# Minibinder replacements against a Synechococcus PEP-CTERM protein

The target is a PEP-CTERM sorting domain-containing protein from an unclassified Synechococcus.

Target sequence: MSAPDALTSNLFNSILWSWNYVGIDSDTGRTIRASGQFLSDIDPDSQDFYAIQRIQGSRNRVRIDGLWPAGKAIPGNIDPITGEPYNGDNRIRQNDDDRERAQLTSAGFQFSLRDGTFANVFFAGFLEPPITLEFFSAPPYPIGPVAPNSEDPVIFRATPLFGF

Starting binder: MKLSDLKSIKDLRDYKKEHEVIPVYFKNKKTGDIYKTKSLSYKAYRLNNSKDWVQISEKEFKKLLAQ

Computed backbone of the complex, before any changes:
């Protein structure tokens, strides 16, 4: 038994990140503002991505409920051609100055909010110039042609707070 | 690619004006299914690259939706 070992393991086996993004909701003209913290693994993959394990924060003053599982799409995030879900992967990497590479994959990270809404934030490499997009999903969680969902450009940044 | 060029809300407004973030409407030529999204969305990107889907006007979309 060792409670100190478990606490020590948590403190040394995770990276804490500060993240934020801003955007403009093209339907309402209102600013999108979200911010919080990630807790990720310490061992990156071959492309320098760390697996996000926990998220805290808020979007437009609505508290984040939690990280939506990697490999499962948030409601409404469906390919309209194939019907296949668009799954987030919950990965983050450090932004290297002047490398001009995204901190998110094309699958991006995803989370639920306490009001029953969801967000998936991902790198849209298919655009020119490439930009990060937010897919925001709200009840009734559209499947079909008339969705209240939005997909808007955002400026996303995350910075490790611990480990420098 | 120049990700460093977008640092502020002003930059985002300029980006959205330059790239016309507007509603777009599609119809599947084989099934008659319809879909509404935005011009910069991944869904629009996918639909624009599909042979079975064509972009239609808002007027035609509303007509088809009413059926």
């Amino acid at each position: 038994m060792s409670a100190p070992d478990a606490l020590t393991s948590n403190l040394f086996n995770s990276i804490l990140w500060s993240w934020n993004y801003v955007g403009i909701d093209s339907d309402t003209g209102r600013t999108i503002r979200a911010s919080g913290q990630f807790l990720s693994d310490i061992d990156p993959d071959s492309q320098d991505f760390y697996a996000i394990q926990r998220i805290q924060g808020s979007r437009n003053r609505v508290r984040i409920d939690g990280l939506w599982p990697a490999g499962k799409a948030i409601p409404g995030n469906i390919d309209p051609i194939t019907g296949e879900p668009y799954n987030g992967d919950n990965r983050i990497r450090q932004n290297d100055d002047d490398r001009e590479r995204a901190q998110l994959t094309s699958a991006g990270f995803q989370f639920s909010l306490r009001d029953g809404t969801f967000a998936n934030v991902f790198f849209a490499g298919f655009l020119e110039p490439p930009i990060t997009l937010e897919f925001f999903s709200a009840p009734p969680y559209p499947i079909g042609p008339v969705a209240p969902n939005s997909e808007d450009p955002v400026i996303f940044r995350a910075t490790p707070l611990f480990g420098f | 690619m120049k990700l460093s060029d977008l640092k502020s809300i002003k930059d985002l407004r300029d980006y959205k004006k330059e790239h016309e973030v507007i509603p777009v409407y599609f119809k599947n030529k084989k099934t008659g299914d319809i879909y509404k999204t935005k011009s910069l969305s991944y869904k629009a990107y996918r639909l624009n690259n599909s042979k079975d889907w064509v972009q239609i006007s808002e007027k035609e979309f509303k007509k088809l939706l009413a059926q």

All structures and binding effects here are inferred by computation, not observed in experiments.

## Helix 2 and its surroundings

Step 1. With the binder replacements Y15F and Y42R, the complex is predicted to form more readily. In helix 1, F15 keeps the tyrosine's contacts with target P129, I131 and P153, so the hydroxyl looks dispensable. In helix 2, R42 retains the packing on target Y86 and F126 and the backbone hydrogen bond to E151, and also reaches F122. Arginine can lie well against aromatic rings, though either replacement could account for the gain. This becomes the working design.

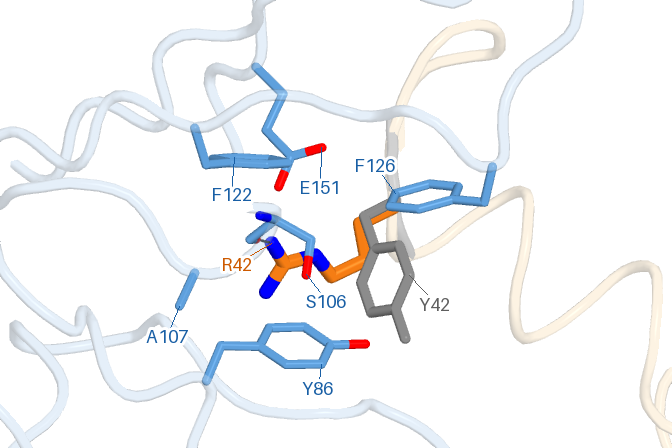
Y42R near target Y86, F122, F126 and E151, with the old side chain gray, the new one orange and target residues blue. Each close-up shows one of several predicted models, with close polar atoms joined by dashes; the description keeps to bonds found in a majority of the models.

Step 2. For S41T, the predicted binding outlook is negative. This loop position rests against target E151 as either residue. Nearby, binder K38 trades its salt bridge with target D27 for a hydrogen bond to the E151 backbone, which may explain the cost. S41 stays.

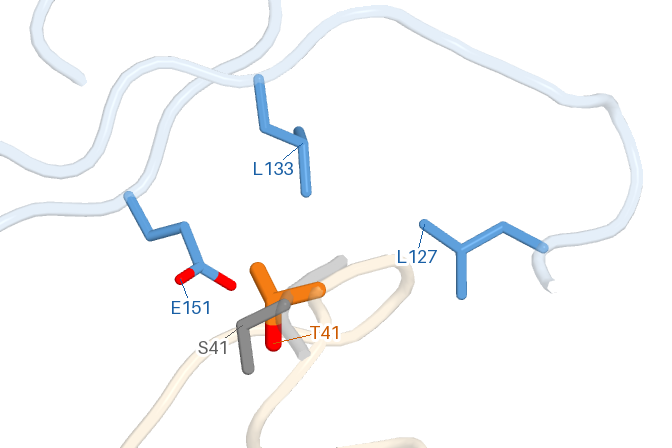
S41T beside target L127, L133 and E151.

Step 3. The variant with K43Y and R46Q, both in helix 2, shows essentially no change in computed affinity. Y43 extends beyond target P80 to Y86, F135 and E151, while Q46 loses the salt bridge to D79 and only grazes the surface. Added packing may offset the lost charge pair. Neither is kept.

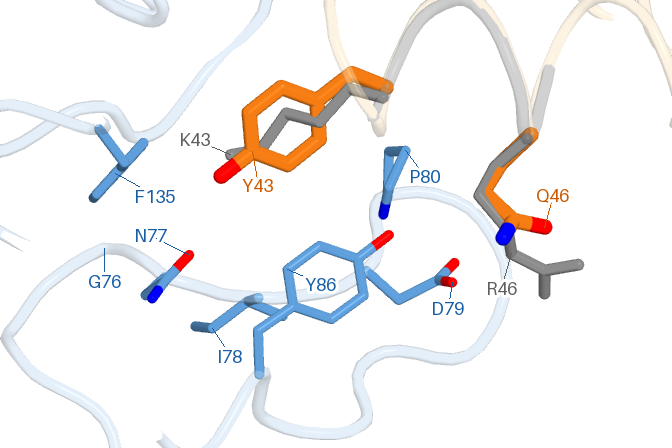
K43Y and R46Q near target D79, P80, Y86 and F135.

## Along the helices

Step 4. With R13I, K16F and K36E, the modelled complex forms about as readily as before. In helix 1, I13 loses touch with target I24. F16 still lies against I24 and P153 but cannot make the lysine's hydrogen bond to I24 or salt bridge to D152. Position 36, in strand 2, keeps its backbone hydrogen bond to target P145 despite the charge reversal. The lost contacts seem to matter little, and the working design stands.

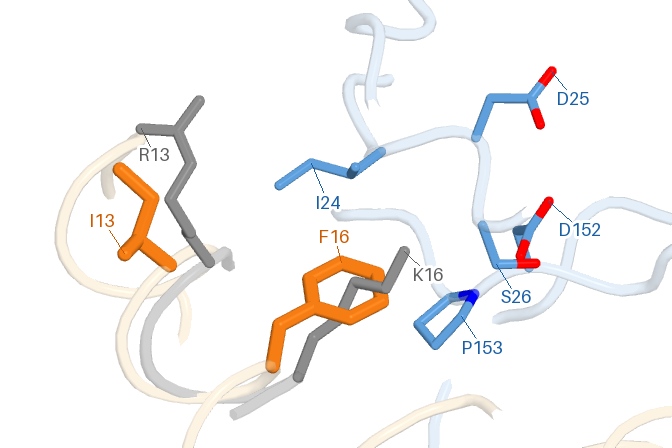
K16F and R13I near target I24, D152 and P153.

Step 5. R42M, R46Q and F61L together have a neutral predicted outlook. M42 preserves the contacts with target Y86, F122 and F126, suggesting that this aromatic patch accepts a long side chain without a charge. Q46 again gives up the D79 salt bridge, and L61 in helix 3 touches target P145 instead of V146. Binder K36 gains a salt bridge to target D27, possibly compensating. None is carried forward.

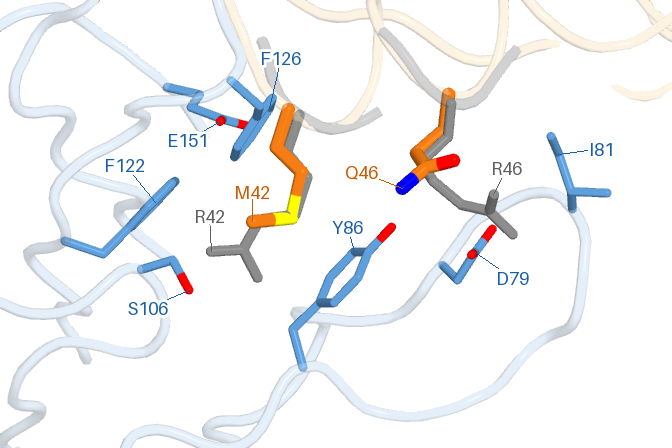
R42M and R46Q near target D79, Y86, F122 and F126.

Step 6. Variant K7N with H19Y leaves predicted affinity about the same. In the N-terminal loop, K7 only brushes target I155, and N7 finds no lasting partner. In helix 1, Y19 sits more loosely on target P129 than histidine does. These contacts appear peripheral, and both replacements are dropped.

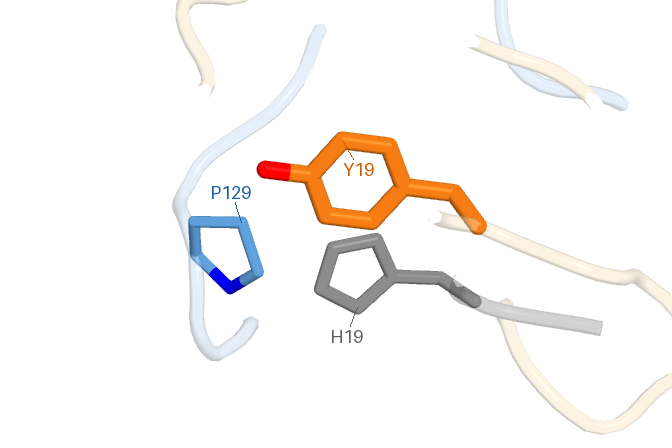
H19Y beside target P129.

## The N-terminal loop and helix 1

Step 7. With L3Y, the complex is expected to form more readily. The leucine touches target F123, whereas the tyrosine lies across I131, T132 and I155 and hydrogen-bonds to T132 and the F156 backbone. A ring with a polar tip plausibly suits these target strands, which offer both nonpolar surface and hydrogen-bond partners. As the only replacement, Y3 earns the credit and joins the working design.

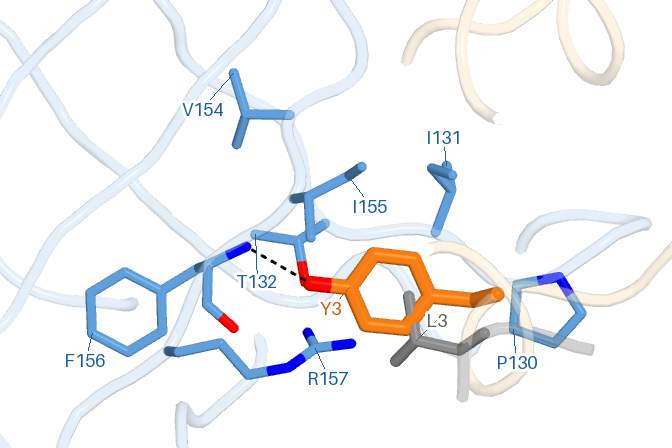
L3Y among target I131, T132, I155 and F156.

Step 8. For L6E, L12I and H19L, the predicted outlook is strongly negative. Binder L6 covers target I155 and makes a backbone hydrogen bond to R157, and E6 does neither. I12 shifts from target G23, P153 and I155 to V22 and I24, while L19 still meets P129. Binder Y3 also loses target I131 and T132. Uncovering the nonpolar I155 is a likely cause, though no replacement is isolated. All are discarded.

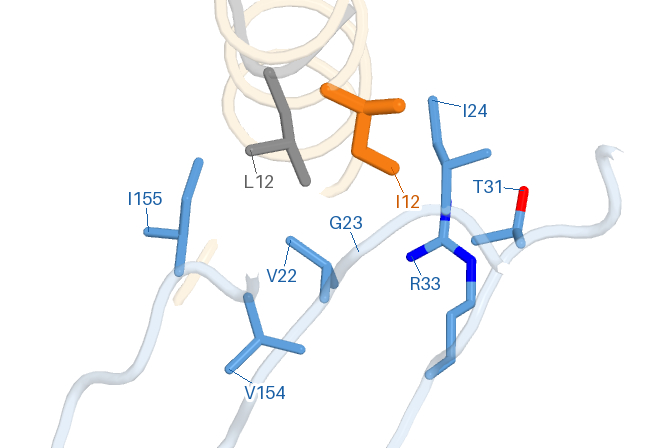
L12I near target V22, G23, I24 and I155.

Step 9. The variant carrying L12M, F15E and L65T shows a loss in computed affinity. M12 reproduces the leucine's contacts. E15 leaves target P129 and I131, a nonpolar patch poorly suited to a carboxylate, and T65 in helix 3 leaves V146. Binder Y3 loses its hydrogen bonds too. The lost packing is a more plausible cause than M12, and the working design is unchanged.

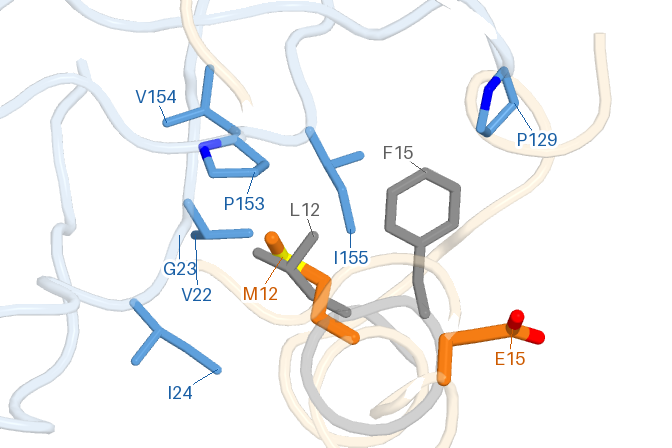
L12M and F15E near target G23, P129, P153 and I155.

Step 10. With F15L, I34K and S50D, the complex is predicted to form much less readily. L15 still covers target P129 and I131 and adds P153. K34 in strand 2 loosens from target P145, and D50, in the loop after helix 2, stays on I81. These local changes hardly explain so large a drop. Binder Y3, however, slips off target I131, T132 and I155, hinting that the ring at 15 may help seat it. Nothing is kept.

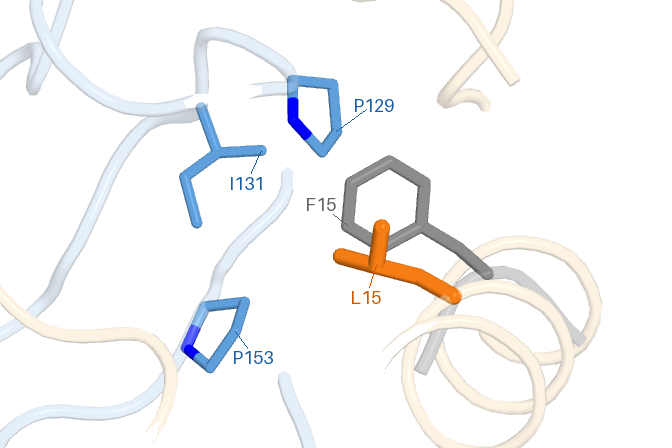
F15L against target P129, I131 and P153.

## Strand 2 and helix 2

Step 11. R13K, K38P and S41T together have a positive predicted outlook. K13 keeps target I24, and T41 keeps E151. In strand 2, P38 gives up the lysine's salt bridges to target D27 and D152, but binder K36 takes over D27. Since S41T is unfavorable alone in step 2, context matters: perhaps threonine is acceptable once the D27 pairing no longer depends on position 38. All three enter the working design.

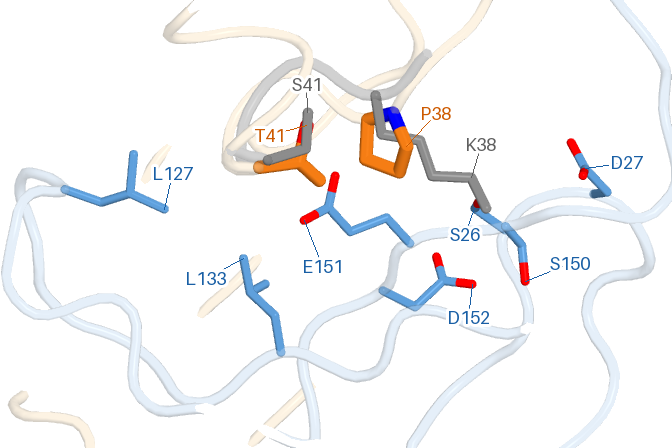
K38P and S41T near target S26, D27, E151 and D152.

Step 12. Variant K36F gives a loss in modelled affinity. The ring touches target D27 but cannot replace the salt bridge. Position 36 tolerates glutamate in step 4, when K38 is still available to D27, so the lysine probably matters more now that 38 is proline. K36 stays.

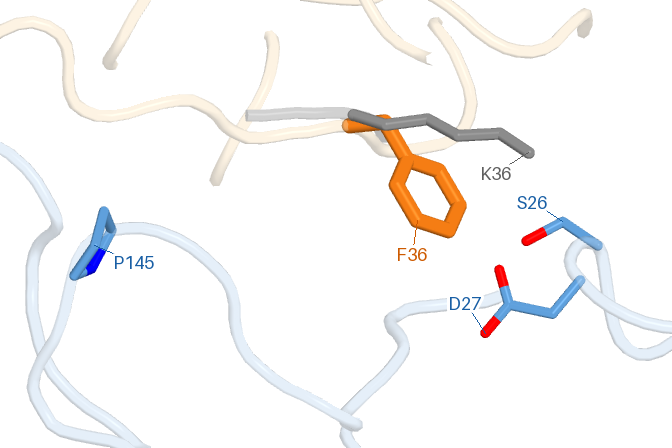
K36F near target S26, D27 and P145.

Step 13. With R42Y, K43S and S50D, the complex is expected to form about as readily. Y42 keeps the aromatic patch but loses the arginine's hydrogen bond to target N77 and salt bridge to E151. S43 moves from target P80 to P145 and adds a hydrogen bond to E151, possibly compensating. D50 remains on target I81, and its tolerance here argues against it being the main cause in step 10. None is adopted.

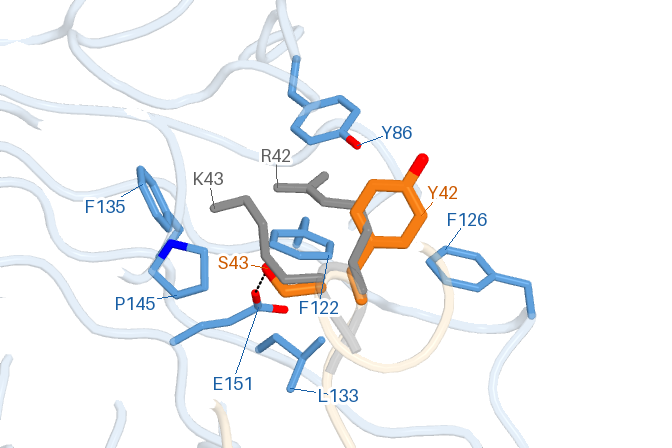
R42Y and K43S near target Y86, F122, F126, P145 and E151.

Step 14. For P23M with K43S, the predicted outlook is neutral. In binder strand 1, M23 reaches target S26 and D27, where proline has no lasting contact. S43 again hydrogen-bonds to target E151, while binder R42 loses its salt bridge to that residue. The exchanges may cancel, and the working design stands.

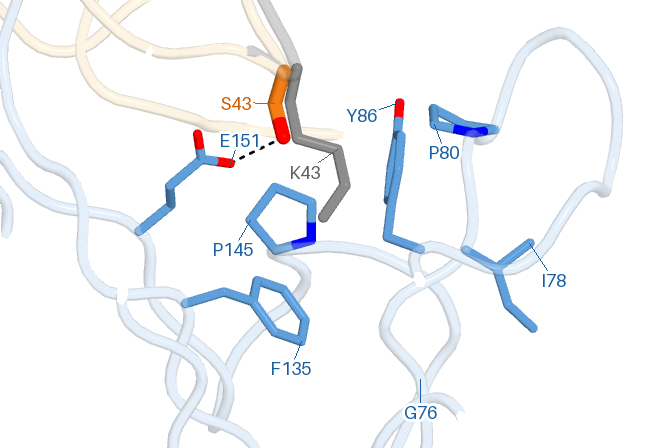
K43S near target P80, P145 and E151.

## The N-terminal segment

Step 15. The variant with K7E, K16M and P23M shows a gain in computed affinity. K7 sits near target R157, a like charge, whereas E7 forms a salt bridge with R99. M16 settles on target P153, where the lysine has only glancing contact with I24. M23 merely skims target S26. Better charge matching and helix packing are the likeliest sources, though they cannot be separated. All three are carried forward.

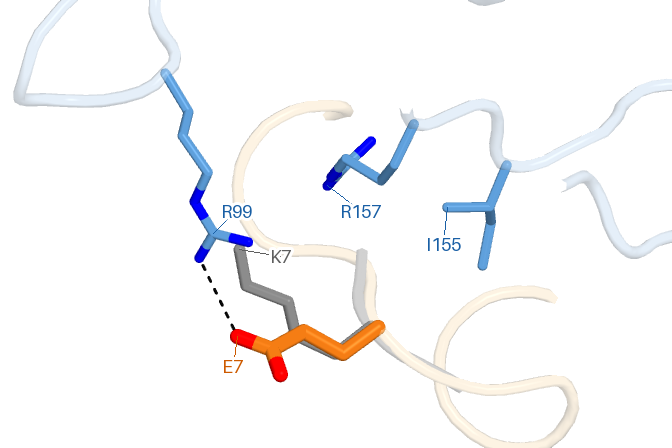
K7E near target R99, I155 and R157.

Step 16. With L6V, the complex is predicted to form less readily. Valine still touches target I155, but the backbone hydrogen bond to R157 disappears, and binder Y3 leaves target F123 and I155 for V154. The shorter, beta-branched side chain apparently changes how the loop sits, so being nonpolar is not enough. L6 stays.

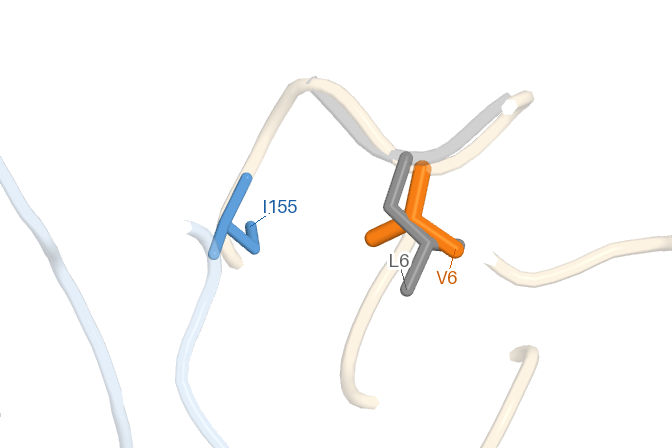
L6V against target I155.

Step 17. For Y3I, L6R and L40N, the predicted outlook is strongly negative. The variant cannot be placed reliably on the target, so its contacts are unknown. It removes the Y3 ring and hydroxyl, the L6 packing on target I155, and the loop residue L40, which covers target L127, P129 and I131. Losing these nonpolar anchors together plausibly explains the result. The variant is discarded.

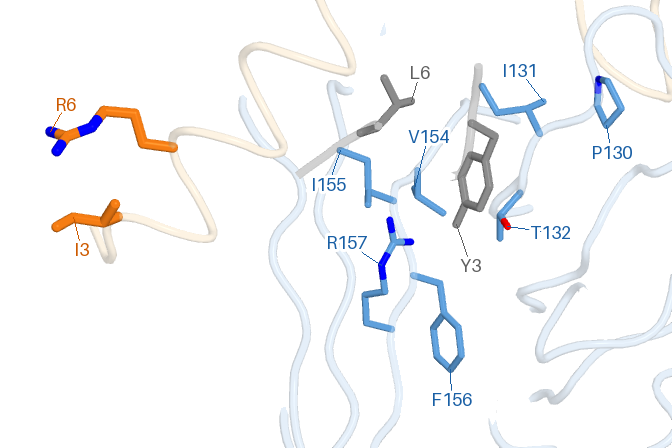
Y3I and L6R, laid onto the working design's pose, near target I131, T132, I155 and R157.

## What the target wants

The best design is that of step 15, carrying L3Y, K7E, R13K, Y15F, K16M, P23M, K38P, S41T and Y42R. It is predicted to bind far better than the starting binder, with a confidently modelled interface.

Final binder: MKYSDLESIKDLKDFMKEHEVIMVYFKNKKTGDIYKTPSLTRKAYRLNNSKDWVQISEKEFKKLLAQ

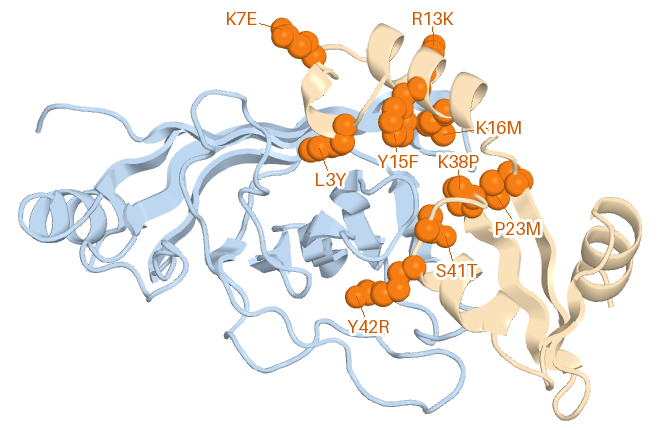
The final complex, with the target pale blue, the binder pale orange and side chains that differ from the start as orange spheres.

The predictions favor a nonpolar cover over target P129, I131, P153 and I155. Single replacements support tyrosine at binder position 3, for packing and hydrogen bonds, and leucine at 6, whose backbone meets target R157. Binder L12, F15 and L40 complete this cover, though the evidence for them comes from combined replacements.

Against target Y86, F122 and F126, binder position 42 appears to need a large side chain, with arginine retained and methionine or tyrosine tolerated in combination. Around the edge, the predictions favor lysine at 36 for target D27 once K38 is gone and, less certainly, glutamate at 7 for target R99. Binder positions 13, 43 and 46 seem more permissive.

They disfavor charged residues at 6 or 15, smaller side chains at those positions, and changes that pull Y3 off the target strands or leave target D27 without a positive partner.